# Side-chain replacements in a minibinder against Halobacillus SirA

A phenylalanine sits at the heart of this site on SirA, the sporulation inhibitor of replication protein from Halobacillus. Tyrosines, leucines and isoleucines extend it into a largely helical hydrophobic surface, mixed with charged and polar side chains.

Target sequence: MQFAVYAVKRDVTEKYYYKVDLLKRFFEECHNFSSSPIYMNQLDYITTHFSFYDWLKKIHGNHTDLKERLFDCEINYDILDGKNCCCLFQCDSLWQAERVLFQPLRMCDQTFFIIEESGEHYGWISPLISQRLLS

Starting minibinder, 89 residues: GKEEYLKEIEELKKEQEDFAKKLEAGIDFNPKEMKAVEKVMNDAMDLLAELLYTKDPELRKKNAELVLARVNLREFAREHRKRKAERGQ

Modelled complex:
């Protein structure tokens, strides 16, 4: 299984929280038109920089297979100023993705959007800190 | 100027949203109406290309909203064409 993970800006998350299918289609079109400056510029507006490898390494420590599962994506350097706003993650199951990727991502103050390669699994990953404050 | 761009972005966004609502509701569009859908989507892309390198924060925000409206309309237009093809129209 492969997941694409996007770090989404807070104001975009708040505005489009209930429009999950729209964001899925948007990110899919960005993939299909990755050479388009228009799509890449809007992807830059929608997303924020997040160092996925550094964060996951911090949470998991020196886990030796982490590099083999993560593929950072760079999106049009000329427009995005070297911004890394997408991560590709390869795993064997949803349970592995939950343990290695999703749970660690919930531990930081950043909202993510995920899309599984087949299109069957997609949606938000929200911070646990926000959930604790609501209780 | 900036104000003229903001007005044009909002008009195109609203027109695309109105088309998307009708197509989502299952309203059957004839070929002339589908050409109007294609025209509004192309006009949106032309405006986005014209404003591609703007540094103005308000225009950047409105451009993002316009792109999302276009993505939404394009999907419902695709679904509508698919249904017509299945019926032999």
């Amino acid at each position: 299984m492969q997941f694409a993970v996007y770090a989404v800006k807070r104001d975009v998350t708040e505005k489009y929280y209930y429009k999950v299918d729209l964001l899925k289609r948007f990110f899919e079109e960005c993939h299909n038109f990755s050479s388009s400056p228009i799509y890449m510029n809007q992807l830059d507006y929608i997303t924020t920089h997040f160092s996925f490898y550094d964060w996951l390494k911090k949470i998991h420590g020196n886990h030796t297979d982490l590099k083999e599962r993560l593929f950072d994506c760079e999106i049009n350097y000329d427009i995005l100023d070297g911004k890394n706003c997408c991560c590709l993650f390869q795993c064997d199951s949803l349970w592995q993705a939950e343990r290695v990727l999703f749970q660690p991502l919930r531990m930081c103050d950043q909202t993510f959007f995920i899309i599984e390669e087949s299109g069957e699994h997609y949606g938000w990953i929200s911070p646990l800190i926000s959930q604790r404050l609501l209780s | 100027g900036k104000e003229e761009y903001l007005k044009e972005i909002e008009e195109l966004k609203k027109e695309q949203e109105d088309f998307a609502k009708k197509l989502e509701a299952g309203i059957d569009f004839n070929p002339k109406e589908m050409k109007a859908v294609e025209k509004v989507m192309n006009d949106a892309m032309d405006l986005l290309a014209e404003l591609l390198y703007t540094k103005d924060p308000e225009l950047r925000k409105k451009n993002a909203e316009l792109v999302l409206a276009r993505v939404n309309l394009r999907e419902f237009a695709r679904e509508h064409r698919k249904r017509k093809a299945e019926r032999g129209q």

The binder initially laid its third helix across the site, with Val67, Leu68 and Val71 meeting that phenylalanine, SirA's Phe26. Its second helix and the following loop covered SirA's Ile38. Each mutant was made from the best design so far and compared with it. All structures and outcomes here were computed, so they are plausible predictions that no measurement has verified.

## Val71 to Ala

When Val71 to Ala was applied to the binder, predicted binding went down sharply. This third-helix valine had rested against SirA's Arg25, Phe26 and Glu29, and the mutant could not be placed reliably on the target. Losing two methyl groups probably left too little side chain to cover Phe26.

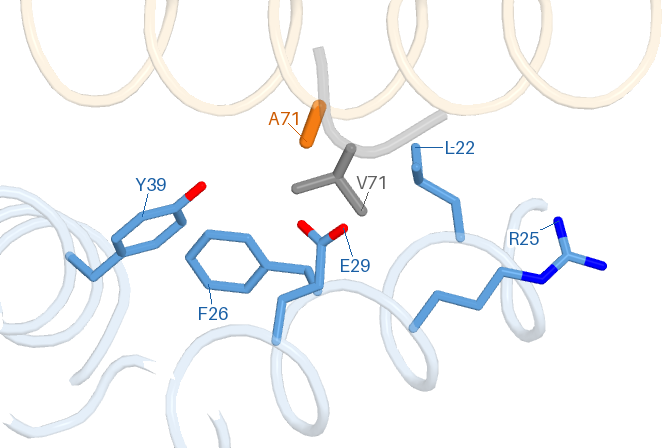
Binder Val71 (gray) to Ala (orange), with SirA's Leu22, Arg25, Phe26, Glu29 and Tyr39 in blue. Only one of the repeated predictions is pictured each time, with dashes for its possible hydrogen bonds; the description keeps to bonds found in a majority of the models.

## Arg60 to Tyr

The predicted affinity of the Arg60 to Tyr mutant came out far behind that of the starting design. Early in the third helix, the arginine had formed a hydrogen bond with SirA's Asn41 and a salt bridge with its Asp44. Tyrosine cannot supply that positive charge, which may be why no convincing complex emerged.

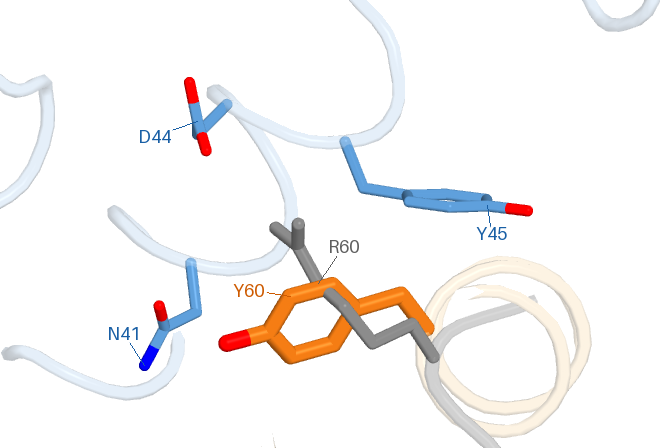
Binder Arg60 to Tyr, with SirA's Asn41, Asp44 and Tyr45.

## Glu75 to Tyr

Introducing Glu75 to Tyr raised predicted binding, and the replacement was carried forward. Both side chains lay against SirA's Arg25 from late in the third helix, but the glutamate had made no salt bridge to it. An aromatic ring plausibly gave the arginine a broader surface to lie on. Elsewhere, the binder's Lys61 now sat near another positive charge, SirA's Lys15.

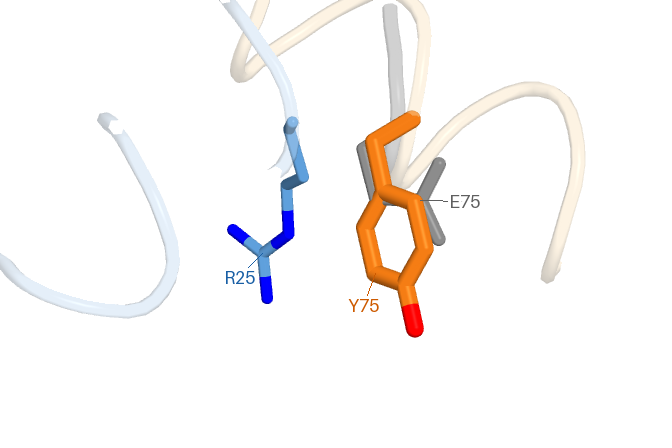
Binder Glu75 to Tyr, with SirA's Arg25.

## Lys61 to Val, Ala64 to Tyr, Glu65 to Trp and Tyr75 to Asp

With Lys61 to Val, Ala64 to Tyr, Glu65 to Trp and Tyr75 to Asp applied together, computed binding fell steeply. These third-helix replacements removed the binder's salt bridge from Glu65 to SirA's Lys15 and its ring beside SirA's Arg25, while adding bulk near the target's Gln42 and Tyr45. The mutant's placement was uncertain, and no single replacement could be blamed.

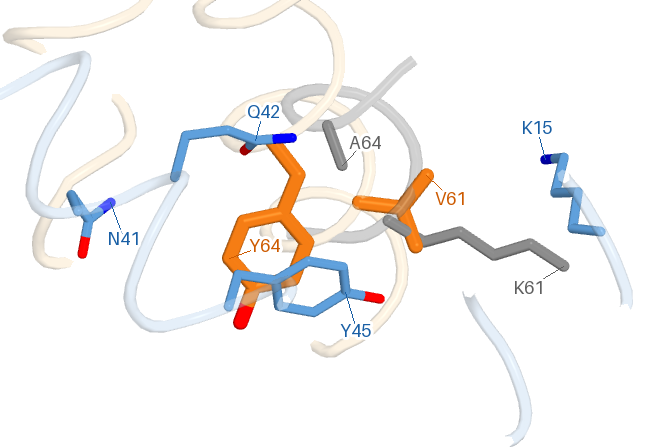
Binder Ala64 to Tyr and Lys61 to Val, with SirA's Lys15, Asn41, Gln42 and Tyr45.

## Val71 to Ala, revisited

Set against the best design so far, which now carried Tyr75, the Val71 to Ala mutant came out far behind in modelled affinity. Alanine still reached SirA's Glu29 but lost Arg25 and Phe26, supporting the idea that this position needed more hydrophobic bulk. A new contact between the binder's Val67 and SirA's Tyr39 did not compensate.

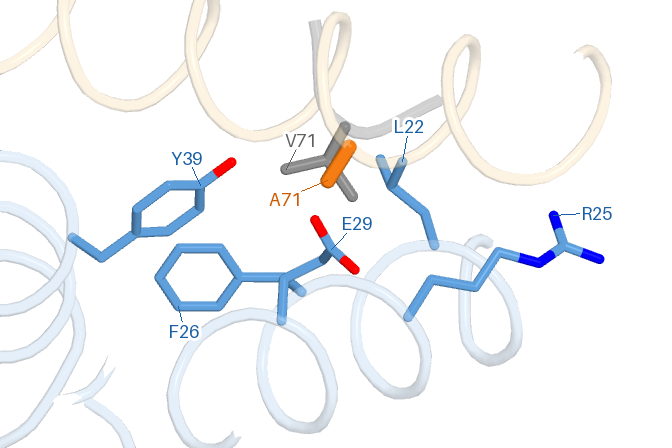
Binder Val71 to Ala, with SirA's Leu22, Arg25, Phe26, Glu29 and Tyr39.

## Ala64 to Gly

Introducing Ala64 to Gly lowered predicted binding. The alanine had touched SirA's Tyr45 and shared a backbone hydrogen bond with its Gln42, whereas glycine only grazed Gln42. The binder's Val67 again picked up SirA's Tyr39. The missing methyl group and glycine's tendency to loosen a helix could both have contributed to the loss.

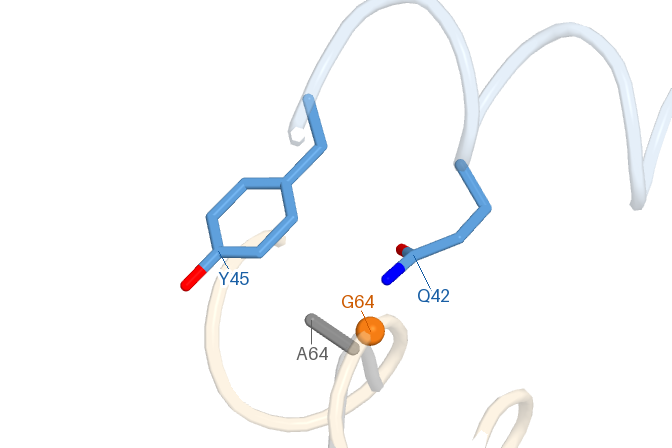
Binder Ala64 to Gly, with SirA's Gln42 and Tyr45.

## Glu65 to Tyr

When Glu65 to Tyr was applied, expected binding dropped a long way. The glutamate had lain along SirA's Lys15 and paired with its charge, and the mutant had no dependable binding geometry. A neutral ring was apparently a poor substitute for that salt bridge.

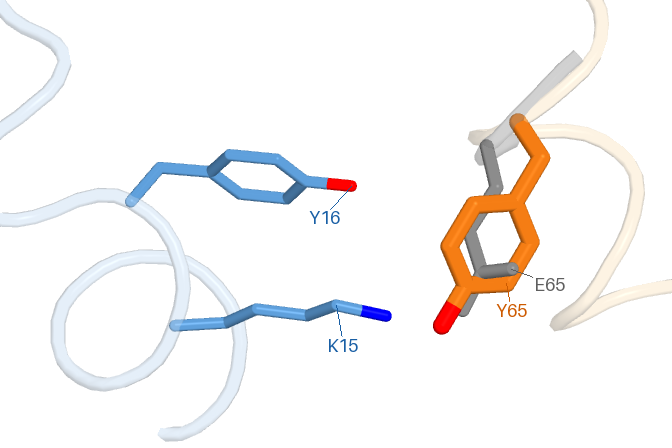
Binder Glu65 to Tyr, with SirA's Lys15 and Tyr16.

## Leu48 to Tyr, Arg60 to Glu, Ala64 to Gln and Glu65 to Trp

The mutant combining Leu48 to Tyr, Arg60 to Glu, Ala64 to Gln and Glu65 to Trp trailed the best design so far badly in predicted affinity. Beforehand, the binder's second-helix Leu48 had met SirA's Ile38, its Arg60 and Ala64 had met SirA's Tyr45, and its Glu65 had paired with SirA's Lys15. No credible arrangement remained. Losing that pair and putting an acid near SirA's Asp44 were plausible causes, though neither was isolated here.

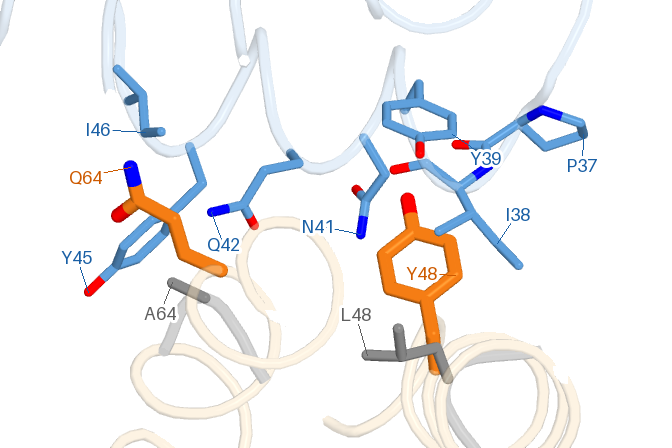
Binder Leu48 to Tyr and Ala64 to Gln, with SirA residues including Ile38, Gln42 and Tyr45.

## Phe76 to Ser

Introducing Phe76 to Ser greatly lowered computed binding and left the binder's position unresolved. This third-helix phenylalanine had only brushed SirA's Arg25, so its contacts did not explain the result. It may have supported the binder's own fold.

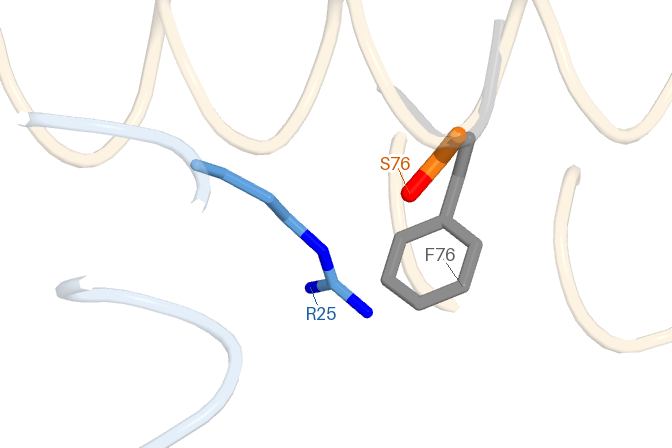
Binder Phe76 to Ser, with SirA's Arg25.

## Arg60 to Phe

With Arg60 to Phe applied, predicted binding went down heavily. In the best design so far the arginine leaned on SirA's Tyr45, which a phenyl ring might also have done, yet no reliable complex resulted. Both aromatic replacements here had now fared poorly, suggesting a need for arginine's charge or flexible reach.

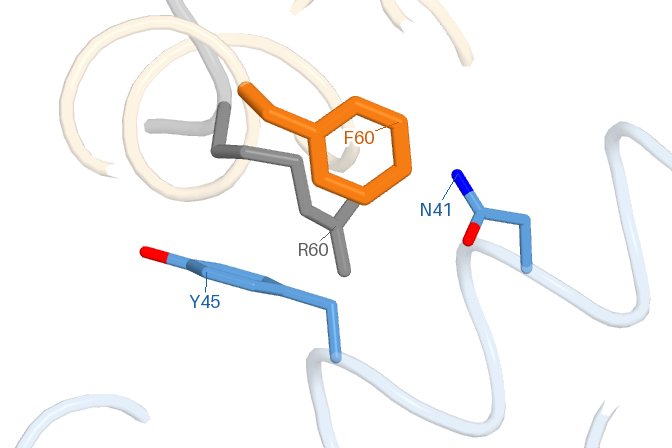
Binder Arg60 to Phe, with SirA's Asn41 and Tyr45.

## Arg74 to Glu

The modelled affinity of the Arg74 to Glu mutant came out far behind the best design so far. This third-helix arginine had formed a salt bridge with SirA's Glu29 and rested on its Phe33, while glutamate merely skimmed the target's Tyr39. The binder's Val71 also lost SirA's Glu29. Repulsion between the acids probably outweighed any relief from the binder's Lys61 moving away from SirA's Lys15.

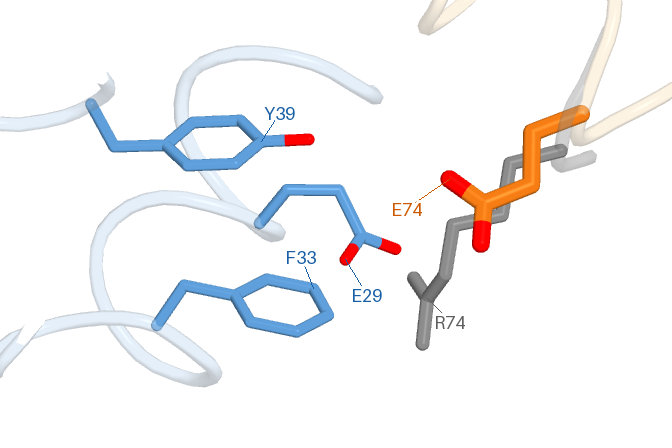
Binder Arg74 to Glu, with SirA's Glu29, Phe33 and Tyr39.

## Lys61 to Ala

Introducing Lys61 to Ala raised predicted binding, and it joined Tyr75 in the best design so far. The lysine had been close to SirA's Lys15, whereas alanine made only a glancing contact with the target's Tyr45. The binder's Val67 also gained SirA's Tyr39, but that had happened in weaker mutants too, so removing charge repulsion was the likelier explanation.

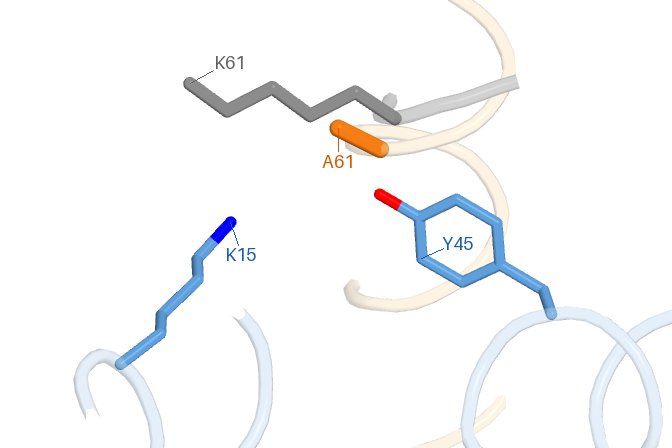
Binder Lys61 to Ala, with SirA's Lys15 and Tyr45.

## Leu52 to Arg, Ala61 to Val, Arg74 to Ala and Tyr75 to Ile

When Leu52 to Arg, Ala61 to Val, Arg74 to Ala and Tyr75 to Ile were applied, computed binding fell sharply, with no trustworthy fit to the target. Leu52, in the binder's loop, had nestled against SirA's Pro37, Ile38 and Asn41. Putting a charge there could have hurt, as could losing the salt bridge to SirA's Glu29 or the ring against its Arg25, but the effects could not be separated.

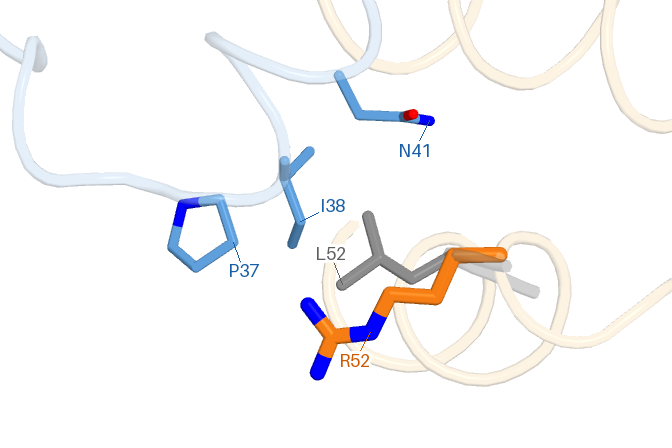
Binder Leu52 to Arg, with SirA's Pro37, Ile38 and Asn41.

## Ala61 to Gln

The predicted affinity of the Ala61 to Gln mutant came out about even with the best design so far, so alanine stayed. Glutamine kept the faint contact with SirA's Tyr45 and just reached its Lys15. This fitted the view that shedding the positive charge had mattered more than side-chain size.

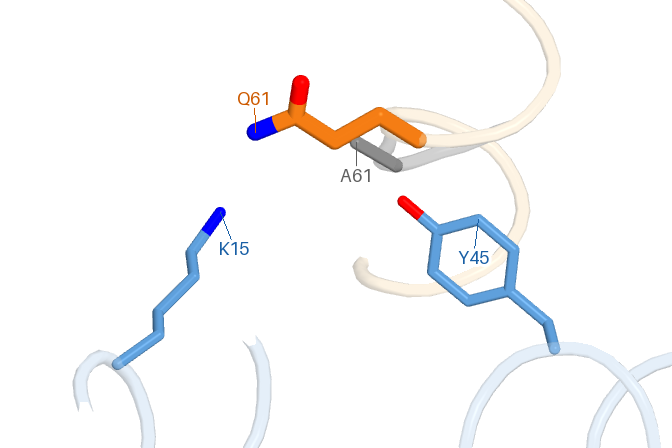
Binder Ala61 to Gln, with SirA's Lys15 and Tyr45.

## Leu52 to Phe

Introducing Leu52 to Phe lowered expected binding. Phenylalanine preserved leucine's contacts with SirA's Pro37, Ile38 and Asn41, including a backbone hydrogen bond to Asn41. However, the binder's Arg60, which by now also bonded to that asparagine, lost a hydrogen bond to it. The larger ring may have disturbed this neighbouring interaction.

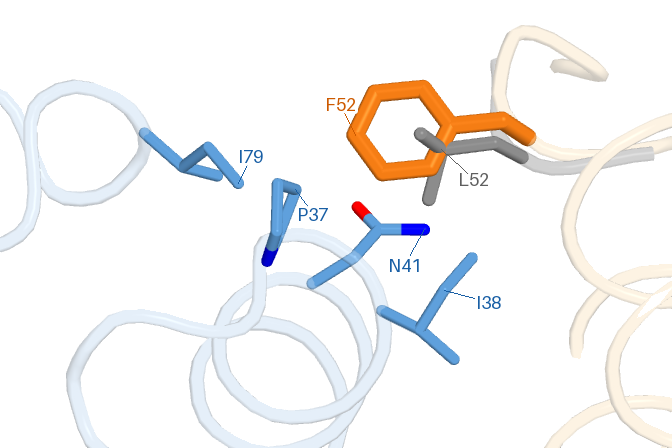
Binder Leu52 to Phe, with SirA's Pro37, Ile38, Asn41 and Ile79.

## Val67 to Phe

When Val67 to Phe was applied, predicted binding went up, and the replacement was kept. The ring retained valine's contacts with SirA's Phe26, Tyr39 and Gln42 and extended to its Ile38. SirA's Tyr39 gained the binder's Met45 as a partner and lost Val71, while the binder's Arg60 gave up a hydrogen bond to the backbone of SirA's Asn41. Fuller hydrophobic packing seemingly outweighed those losses.

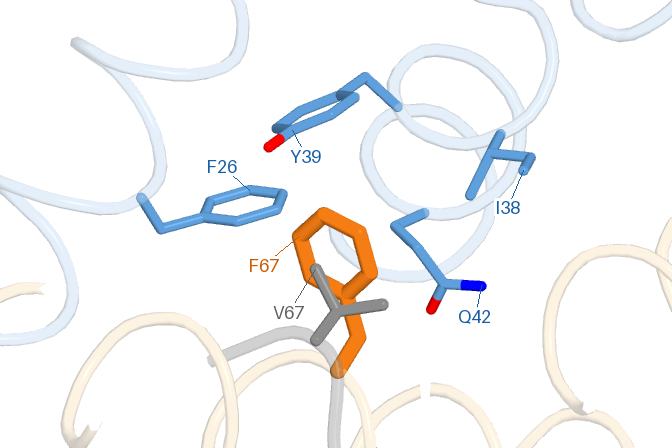
Binder Val67 to Phe, with SirA's Phe26, Ile38, Tyr39 and Gln42.

## Leu48 to Glu, Leu52 to Arg, Val71 to Arg and Tyr75 to Phe

The mutant with Leu48 to Glu, Leu52 to Arg, Val71 to Arg and Tyr75 to Phe came out far behind the best design so far in computed affinity, and its docking was unreliable. Both leucines had been near SirA's Ile38, Leu48 only marginally, and the valine had touched the target's Leu22, Arg25, Phe26 and Glu29. Burying new charges was probably costlier than losing a hydroxyl beside SirA's Arg25, although none of these replacements was tested alone.

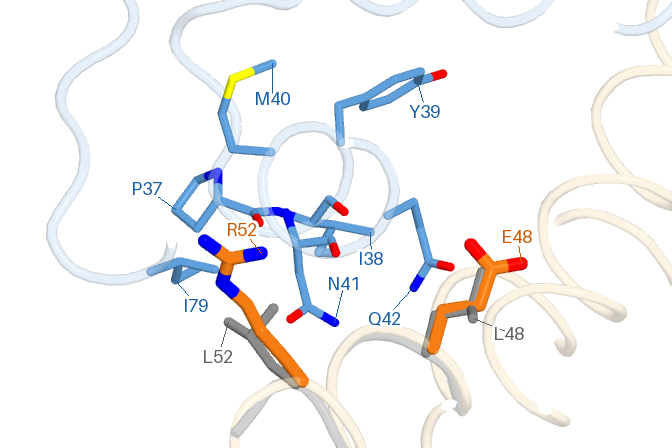
Binder Leu52 to Arg and Leu48 to Glu, with SirA's Pro37 through Gln42 and Ile79.

## Asn63 to Ser, Ala64 to Phe, Phe67 to Met and Arg74 to Lys

Introducing Asn63 to Ser, Ala64 to Phe, Phe67 to Met and Arg74 to Lys raised predicted binding, and all four were retained. Where the binder's Ala64 had touched only SirA's Tyr45, phenylalanine also reached the target's Tyr16, Phe26 and Ile46, and the backbone hydrogen bond to Gln42 returned. Methionine at 67 kept SirA's Phe26, Tyr39 and Gln42 but let go of Ile38. Lysine at 74 maintained the salt bridge to SirA's Glu29, and serine at 63, like asparagine, hardly met SirA's Gln42.

Filling the hydrophobic space around position 64 was an attractive explanation, but the gain belonged to the set. The earlier tyrosine there had come with different companions, so it offered no clean comparison.

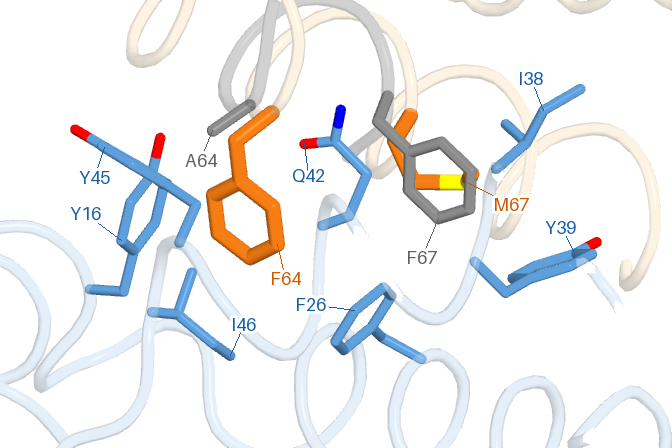
Binder Ala64 to Phe and Phe67 to Met, with SirA's Tyr16, Phe26, Ile38, Tyr39, Gln42, Tyr45 and Ile46.

## Leu68 to Gln

With Leu68 to Gln applied, modelled binding went down. From the middle of the third helix, leucine had pressed against SirA's Tyr16 and Phe26, whereas glutamine met its Leu22 instead. A polar amide presumably suited those aromatic rings less well.

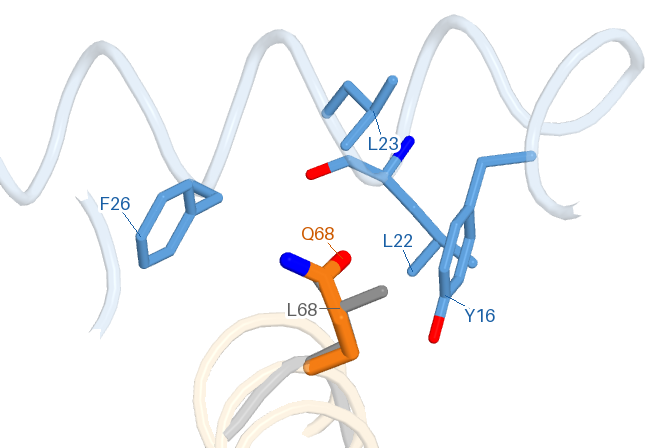
Binder Leu68 to Gln, with SirA's Tyr16, Leu22, Leu23 and Phe26.

## What SirA wants from a binder

The best design overall carried Lys61 to Ala, Asn63 to Ser, Ala64 to Phe, Val67 to Met, Arg74 to Lys and Glu75 to Tyr. It was predicted to bind far better than the start, with a confidently modelled interface.

Final sequence: GKEEYLKEIEELKKEQEDFAKKLEAGIDFNPKEMKAVEKVMNDAMDLLAELLYTKDPELRAKSFELMLARVNLKYFAREHRKRKAERGQ

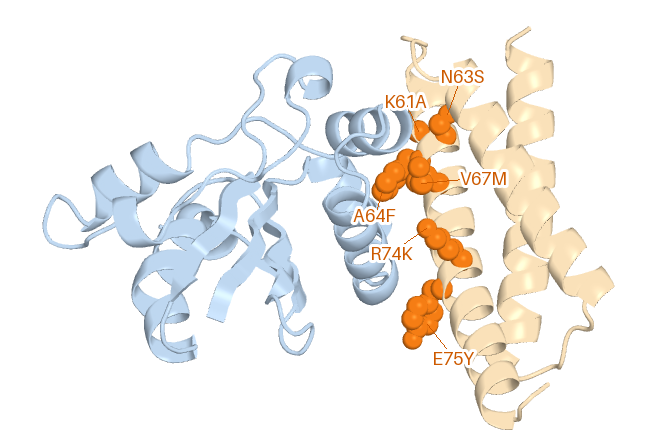
The final complex, with SirA pale blue, the binder pale orange and side chains that differ from the start as orange spheres.

The predictions favored a hydrophobic helix face over SirA's Phe26, built from the binder's Phe64, Met67, Leu68 and Val71. Position 67 had room for more than valine, while the loop beside SirA's Pro37 and Ile38 did better with Leu52 than with phenylalanine.

Around that core, they favored complementary charges: the binder's Arg60 facing SirA's Asp44 and Asn41, Glu65 facing SirA's Lys15, and arginine or lysine at 74 facing SirA's Glu29. They also preferred tyrosine at 75 against SirA's Arg25, a neutral residue at 61, and keeping the binder's Phe76 despite its minimal contact.

They disfavored shrinking the binder's Val71, glycine at 64, a polar amide at 68, aromatic rings at 60 or 65, and like charges opposite SirA's Lys15 or Glu29. New charges at binder positions 48, 52 and 71 also looked risky, though that evidence came only from combined replacements.